Client: The target is a Txe/YoeB family addiction module toxin from Flavobacteriales: MEIVFTIQAKEDLVFWKKSGIISVQNKISRMLEEISVNPHSLIGIGKPEKLKHNFSGCFSRRITVEHRLIYKVEREEIIILALRFHY

The starting nanobody, numbered sequentially along its chain, is: EVQLVESGGGLVRAGGSLRLSCAASLRNFDDNVYRIGWFRQDPGKEREFVAAIIWMVGLPSYPDSVKGRFTISKDNARNAVYLQMNNLKPEDTAVYYCAVRDDIEGSGPSYDYWGQGTQVTVSS

Predicted structure:
Amino acid sequence: MEIVFTIQAKEDLVFWKKSGIISVQNKISRMLEEISVNPHSLIGIGKPEKLKHNFSGCFSRRITVEHRLIYKVEREEIIILALRFHY
Amino acid sequence: EVQLVESGGGLVRAGGSLRLSCAASLRNFDDNVYRIGWFRQDPGKEREFVAAIIWMVGLPSYPDSVKGRFTISKDNARNAVYLQMNNLKPEDTAVYYCAVRDDIEGSGPSYDYWGQGTQVTVSS
Repeated sequence: MEIVFTIQAKEDLVFWKKSGIISVQNKISRMLEEISVNPHSLIGIGKPEKLKHNFSGCFSRRITVEHRLIYKVEREEIIILALRFHY
Repeated sequence: EVQLVESGGGLVRAGGSLRLSCAASLRNFDDNVYRIGWFRQDPGKEREFVAAIIWMVGLPSYPDSVKGRFTISKDNARNAVYLQMNNLKPEDTAVYYCAVRDDIEGSGPSYDYWGQGTQVTVSS
């Protein structure tokens, strides 16, 4: 299953890269690897959880207290929606 | 603009190994989310996806046909991507191309920049 990024998610990744905070960058990479292998898992880095209501098919993982990785699982793609802020 | 140069192709016996290299010039891949892929093509056929890596996060992907046999990797210092091909089979014979696209939803599956290709021939 292929991972793709929204424009917002791309901008968030560039932000993290330029931040120089290596621990966050490494955590994001490990999360993405886990997601690519088992996108529906509720076990893993950042305490994956299924989002409800208006975010059906979406999941959240904690990057930090303030920031989340938000992703949507579709039939052939995993769409990374955002990697900054708490949505 | 990105220029891509493949190398490492050649003739190898079935069961052997080759390592392909794709050197990119004139671009720092850390300013966007780029996917660098390897494709292969026999004459008269459509190009076939072989492997890709998302540069910024180092995340690889493979089709089932090569999974476990091929490994894609990157070298930040050389701005290069490698394809390690193990346990090669005659059906792996093709011209191998390196290509780059952005990895943005809605951009479509098309790769924007392509190398010239390197021939891999696997004899039985």

Consultant: Every structure and binding effect we discuss is predicted by computation, not measured.

Client: The first trial makes D30N and D103L in the binder. Asp30 grazes the target's Val14 and Lys17. Asp103 lies near target Glu2 and meets Phe5 through packing and a backbone hydrogen bond. What happens?

Consultant: A large predicted loss, with no reliable pose. Either change could be responsible, and the starting design remains the running best.

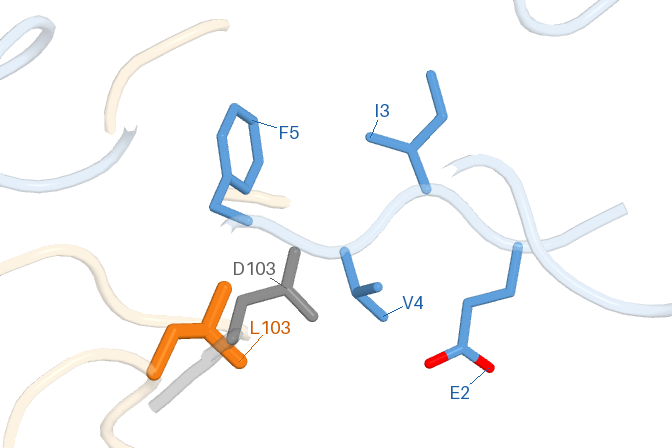
D103L overlaid on the earlier pose near target Glu2 and Phe5, with the old side chain gray, the new orange and target residues blue. Only one of the repeated predictions is pictured each time, with dashes for its possible hydrogen bonds; some don't hold up in repeat predictions, and the text doesn't count them.

Client: Next are L59F and R101K. Leu59 rests on the target's helical Leu32 and Glu33, while Arg101 forms a salt bridge with its Glu2.

Consultant: This ranks far worse, and the binder cannot be placed confidently. The ring may be too bulky or lysine too short, but the pairing hides which matters.

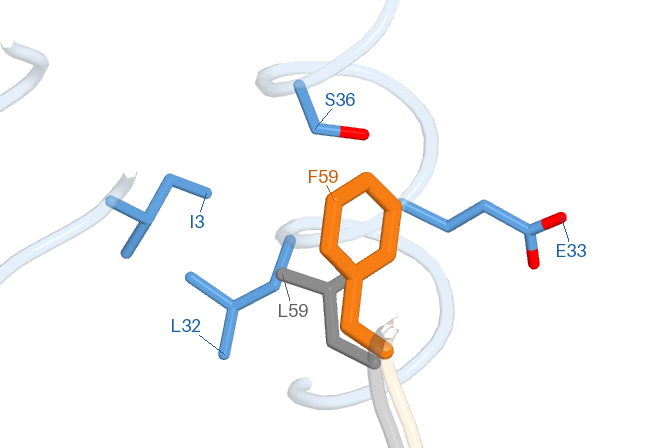
L59F overlaid on the earlier pose, beside target Leu32 and Glu33.

Client: What about D103L with P109S, both in CDR3? Asp103 sits against target Phe5, near Glu2, and Pro109 has no consistent contact.

Consultant: Predicted affinity increases, making this the running best. Leu103 keeps the packing and backbone bond with Phe5, and Ser109 stays uninvolved. Removing a negative charge beside Glu2 plausibly helps, though neither change is isolated. The gain comes despite binder Arg35 losing its packing on Glu2 and bond to target Ile3, and binder Ile54 leaving Phe5. It also casts suspicion on D30N in the first trial.

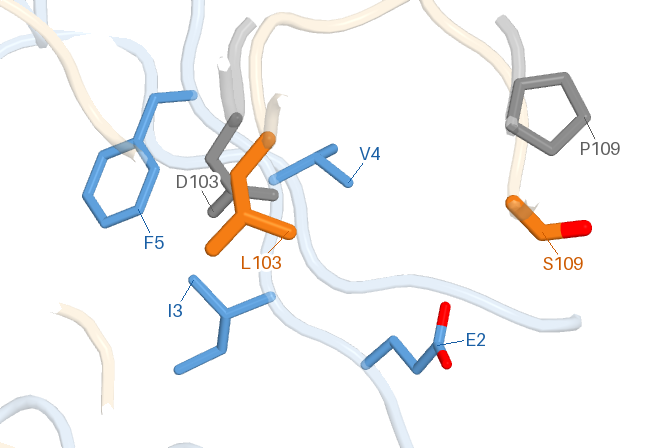
D103L and P109S, with the target strand from Glu2 to Phe5.

Client: And G58D? Gly58, in CDR2, has no regular partner on the target.

Consultant: It comes out ahead in the prediction and joins the running best. Asp58 only brushes target Ser29. Meanwhile, binder Met56 loses target Val14, and binder Lys74 approaches the like-charged target Lys17. These contacts don't explain the gain.

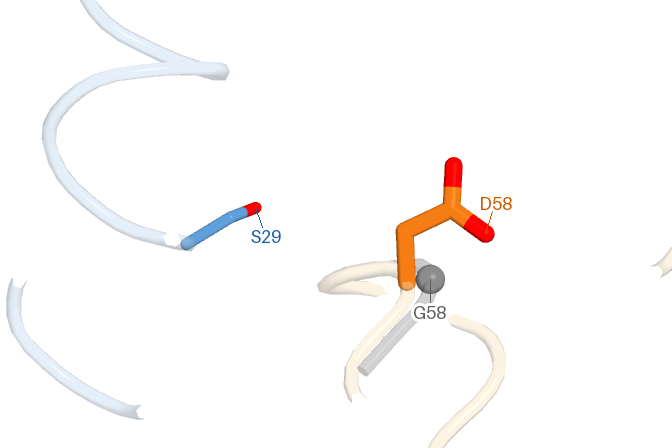
G58D beside target Ser29.

Client: Then come N32E and L59K. Asn32 lightly touches target Lys10, and Leu59 covers target Leu32 and Glu33.

Consultant: The modelled interface deteriorates sharply, leaving no dependable pose. Both new charges have potential partners nearby, but placing lysine against the hydrophobic Leu32 may cost more than they offer. N32E could also contribute.

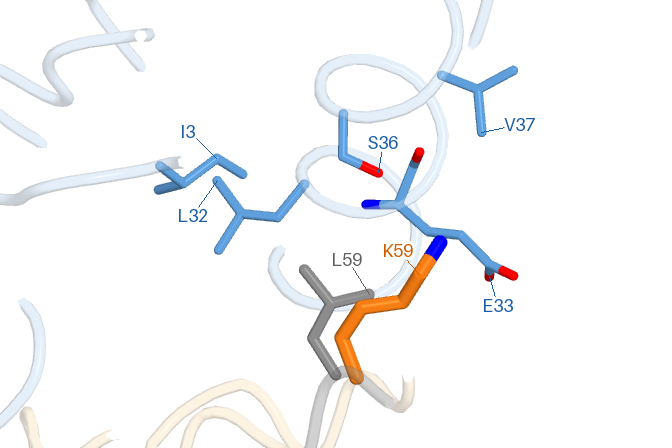
L59K overlaid on the earlier pose, near target Leu32 and Glu33.

Client: What does V33S do alone? Val33, in CDR1, nestles against the target's Phe5 and Lys10.

Consultant: Predicted affinity decreases steeply, and no convincing complex forms. Serine is smaller and polar, so it probably cannot replace valine's cover of the aromatic ring and lysine's hydrocarbon stem.

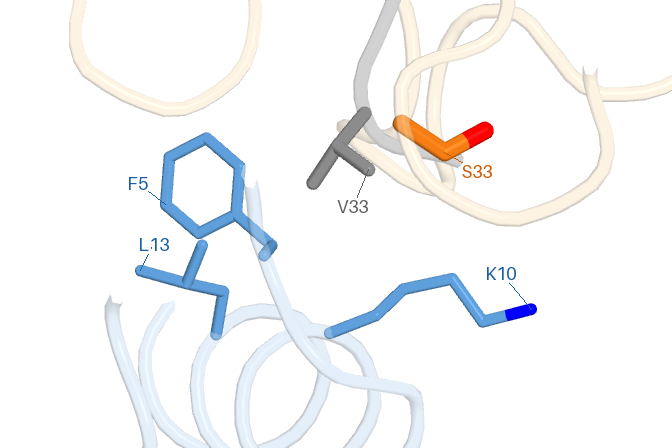
V33S overlaid on the earlier pose, among target Phe5, Lys10 and Leu13.

Client: How about D31F with V57Y? Asp31 skims target Lys10 and Val14. Val57 sits against target Leu13 and Leu32, with its backbone hydrogen-bonded to Ser29.

Consultant: The pair ranks far worse, with its placement uncertain. Tyrosine may be too large for the space between the leucines, although losing the aspartate could matter as much.

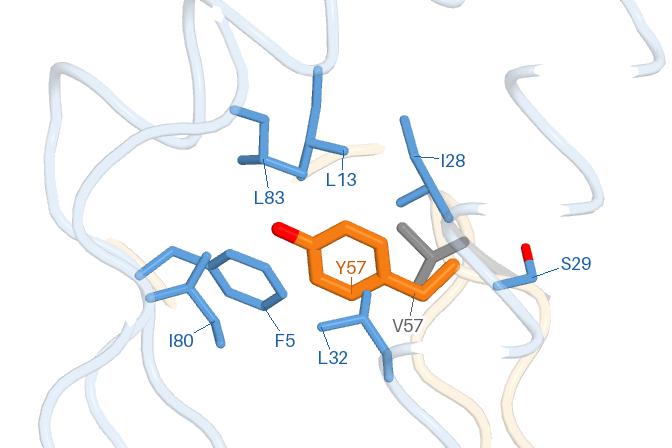
V57Y overlaid on the earlier pose, among target Leu13, Ser29 and Leu32.

Client: Next is M56W, where the binder's methionine leans on target Leu13.

Consultant: That brings a large predicted loss and no trustworthy pose. A flexible methionine can adapt to a helix surface, which the broad, rigid tryptophan ring presumably cannot do here.

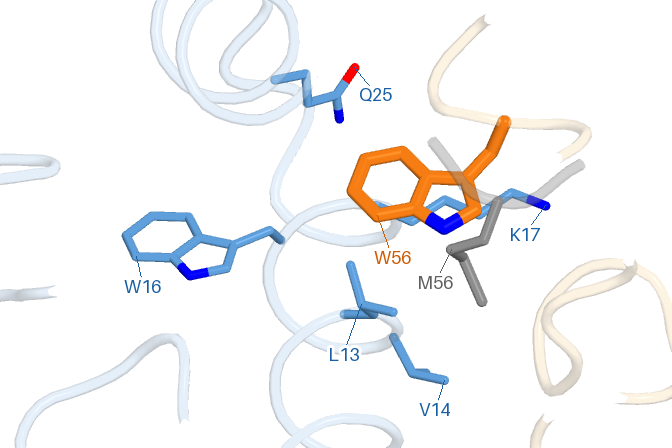
M56W with target Leu13, Val14, Trp16 and Lys17.

Client: And M56L with V57L? Both original residues contact target Leu13, and Val57 also engages Leu32 and Ser29.

Consultant: It comes out far behind in the prediction. Yet the new leucines retain those contacts, and Leu56 adds target Lys17, while binder Ile104 loses its packing on target Ile7. Altered side-chain shapes might shift the binder, but the contacts hardly account for so large a drop.

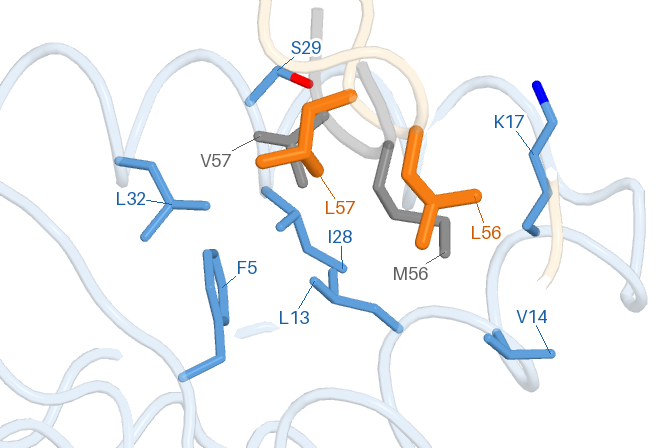
M56L and V57L with target Leu13, Lys17, Ser29 and Leu32.

Client: E105R reverses a charge. Glu105 lies against target Thr6 and Ile79 and shares a backbone hydrogen bond with Phe5.

Consultant: Predicted affinity is essentially unchanged, so the running best keeps Glu105. Arginine preserves the backbone bond and Ile79 contact, trades Thr6 for target Val4, and forms a salt bridge with target Glu74. The backbone pairing may matter more here than the charge.

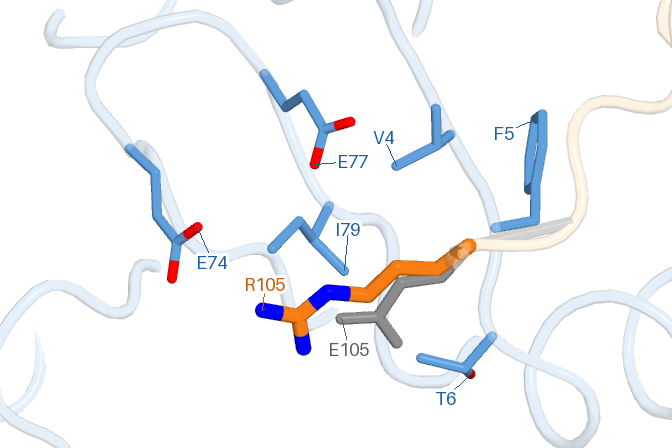
E105R with target Val4, Phe5, Glu74 and Ile79.

Client: What about D31S alone? Asp31 has only glancing contact with target Lys10 and Val14.

Consultant: It ranks far worse, without a settled pose. Such light contacts don't explain that. Aspartate might shape CDR1 or complement the lysines along this target helix.

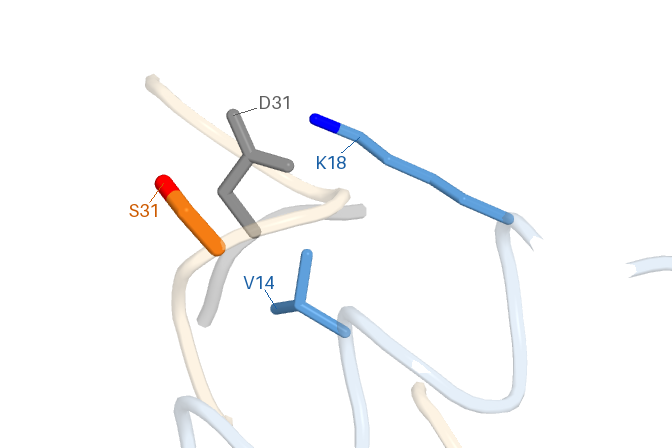
D31S overlaid on the earlier pose, near target Val14 and Lys18.

Client: Now R35N accompanies V57Y. In the running best, Arg35 makes a salt bridge with target Glu2, and Val57 meets target Leu13, Leu32 and Ser29.

Consultant: The predicted loss is large, and the binding geometry is unresolved. Asparagine gives up the positive charge, and tyrosine may crowd the leucines. Neither trial containing V57Y tests it alone, however.

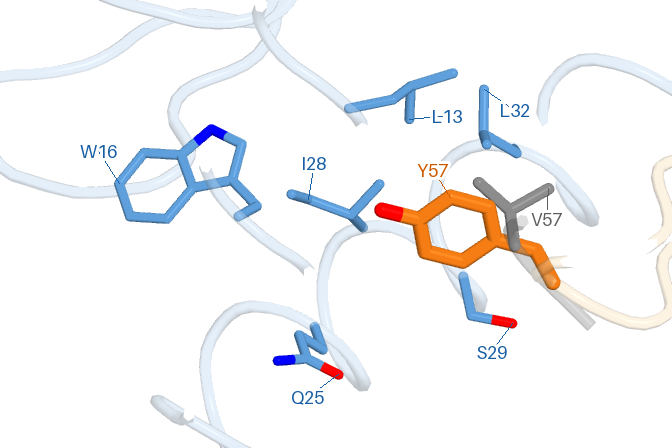
V57Y with target Leu13, Ile28, Ser29 and Leu32.

Client: What follows from N32Y and L103F? Asn32 just reaches target Lys10, while Leu103 packs against and backbone-bonds to target Phe5.

Consultant: This falls far behind in the prediction, with no clear docking position. Either aromatic ring could be more than its site accommodates.

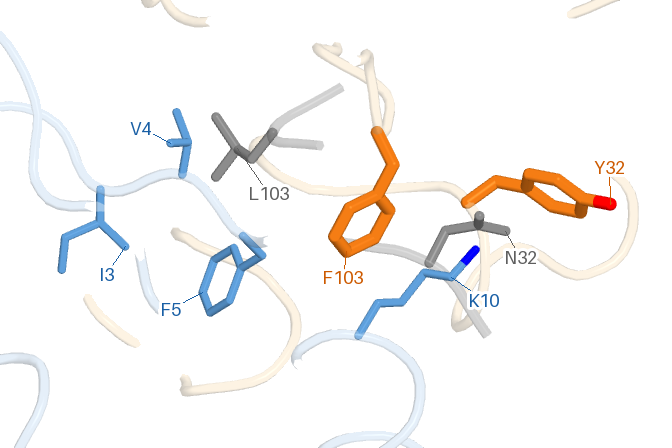
N32Y and L103F overlaid on the earlier pose, near target Phe5 and Lys10.

Client: And I104R? Ile104 presses against the target's Ile7 and Lys10.

Consultant: The modelled interface deteriorates greatly. Arg104 loses both contacts and merely grazes target Val4 and Phe5, although binder Met56 regains target Val14. Isoleucine likely supplies hydrophobic packing that a positive side chain beside Lys10 cannot.

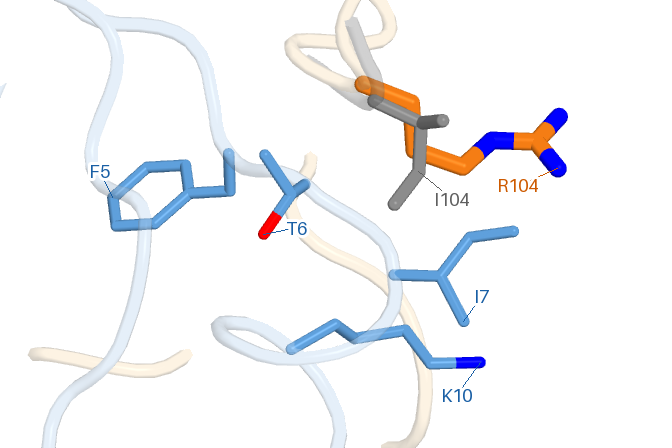
I104R with target Phe5, Ile7 and Lys10.

Client: Next are N32R and L59V. Asn32 brushes target Lys10, and Leu59 lies on target Leu32 and Glu33.

Consultant: Predicted affinity decreases, though less drastically. Arg32 has no lasting contact, while Val59 keeps both partners and adds target Ser29. Valine may fit less snugly, or Lys10 may repel the arginine; the trial doesn't separate them.

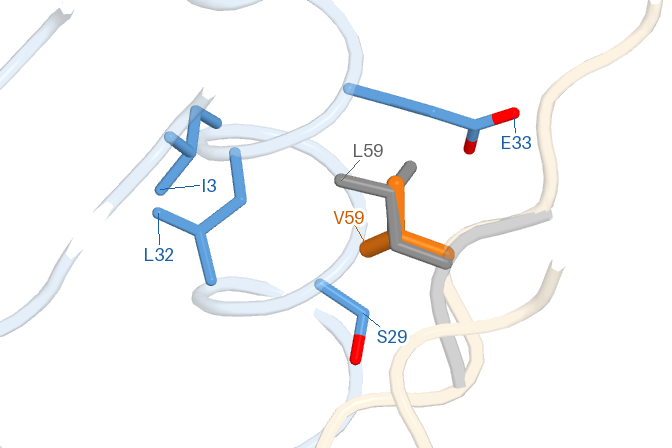
L59V with target Ser29, Leu32 and Glu33.

Client: How do D31E and R35Y fare? Asp31 skirts target Lys10 and Val14, and Arg35 pairs with target Glu2.

Consultant: They rank far worse and yield no credible pose. Tyrosine cannot make the salt bridge, which is one likely cause, but the longer acid at 31 may also fit poorly.

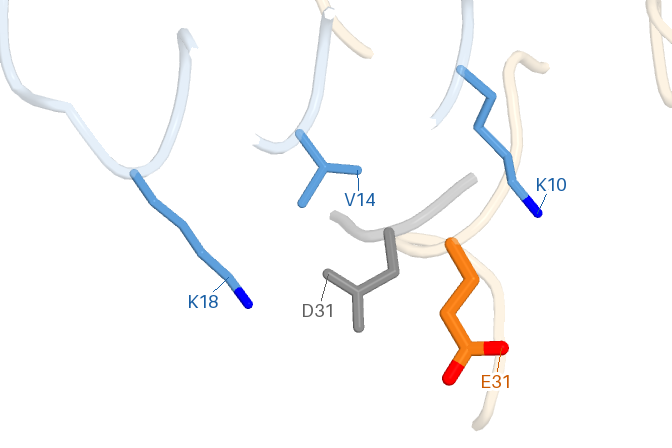
D31E overlaid on the earlier pose, near target Lys10, Val14 and Lys18.

Client: What about N32Q and R35K? Again, Asn32 grazes target Lys10 and Arg35 bridges to target Glu2.

Consultant: The modelled interface improves, and both changes enter the running best. Gln32 keeps the light touch and Lys35 the salt bridge. Binder Met56 recovers target Val14, and binder Lys74 no longer sits close to target Lys17. A subtle reseating may explain the gain, but neither change can take sole credit.

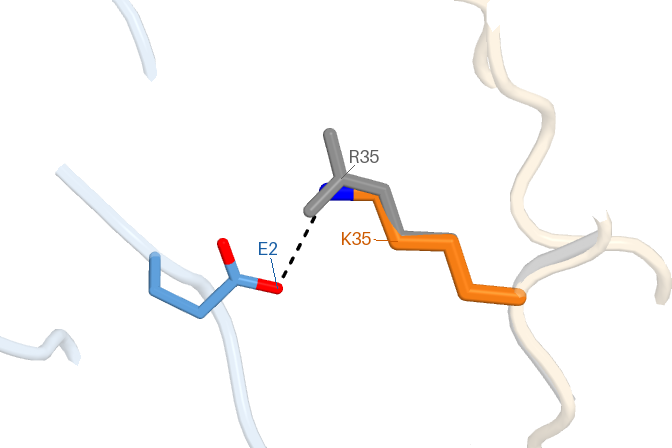
R35K beside target Glu2.

Client: Then D31E with K35E? Asp31 lightly contacts target Lys10 and Val14, and Lys35 holds the salt bridge to target Glu2.

Consultant: It is a large predicted loss. Glu31 skims target Val14 and Lys18, and Glu35 has no stable partner. Binder Asp30 also loses a salt bridge to target Lys17, while binder Met56 and Arg101 lose their packing on Val14 and Glu2, respectively. Repulsion between Glu35 and Glu2 is a plausible cause, though D31E may contribute.

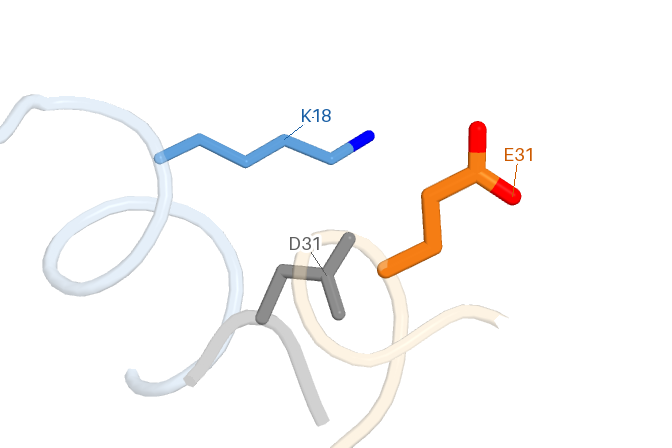
D31E near target Lys18, with the earlier binder overlaid on the new pose.

Client: Which design is best overall?

Consultant: The one carrying N32Q, R35K, G58D, D103L and P109S. It ranks far better than the start and has a confidently predicted interface: EVQLVESGGGLVRAGGSLRLSCAASLRNFDDQVYKIGWFRQDPGKEREFVAAIIWMVDLPSYPDSVKGRFTISKDNARNAVYLQMNNLKPEDTAVYYCAVRDLIEGSGSSYDYWGQGTQVTVSS

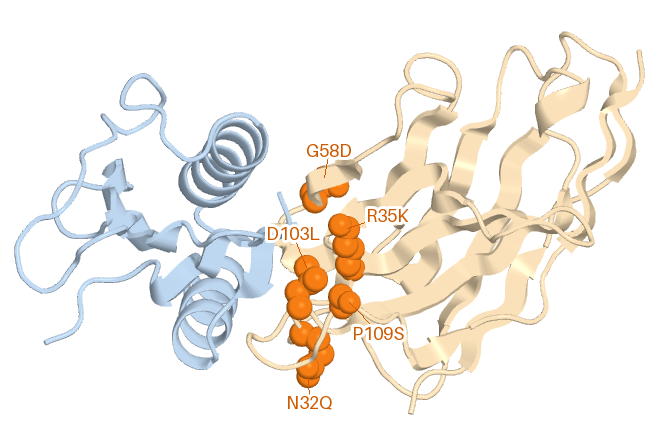
The final complex, with the target pale blue, the binder pale orange and side chains that differ from the start as orange spheres.

Client: So what does this target want from a binder?

Consultant: The predictions favor moderately sized hydrophobic side chains at the center. Binder Val33 and Leu103 cover target Phe5, and binder Ile104 meets target Ile7 and Lys10. The binder's Met56, Val57 and Leu59 line the target helices around Leu13 and Leu32. Backbone hydrogen bonds run from binder positions 103 and 105 to Phe5 and from 57 to Ser29, and 105 accepts either glutamate or arginine.

Around that core, they favor complementary charges: binder Lys35 and Arg101 facing target Glu2, and binder Asp30 facing target Lys17. Binder Asp31 is worth keeping despite its faint contacts.

They argue against polar or charged replacements at binder positions 33 and 104, and against tryptophan at 56. With less certainty, because the changes come in pairs, they also disfavor acids near Glu2, aromatic rings at 57, 59 and 103, and even leucines at both 56 and 57.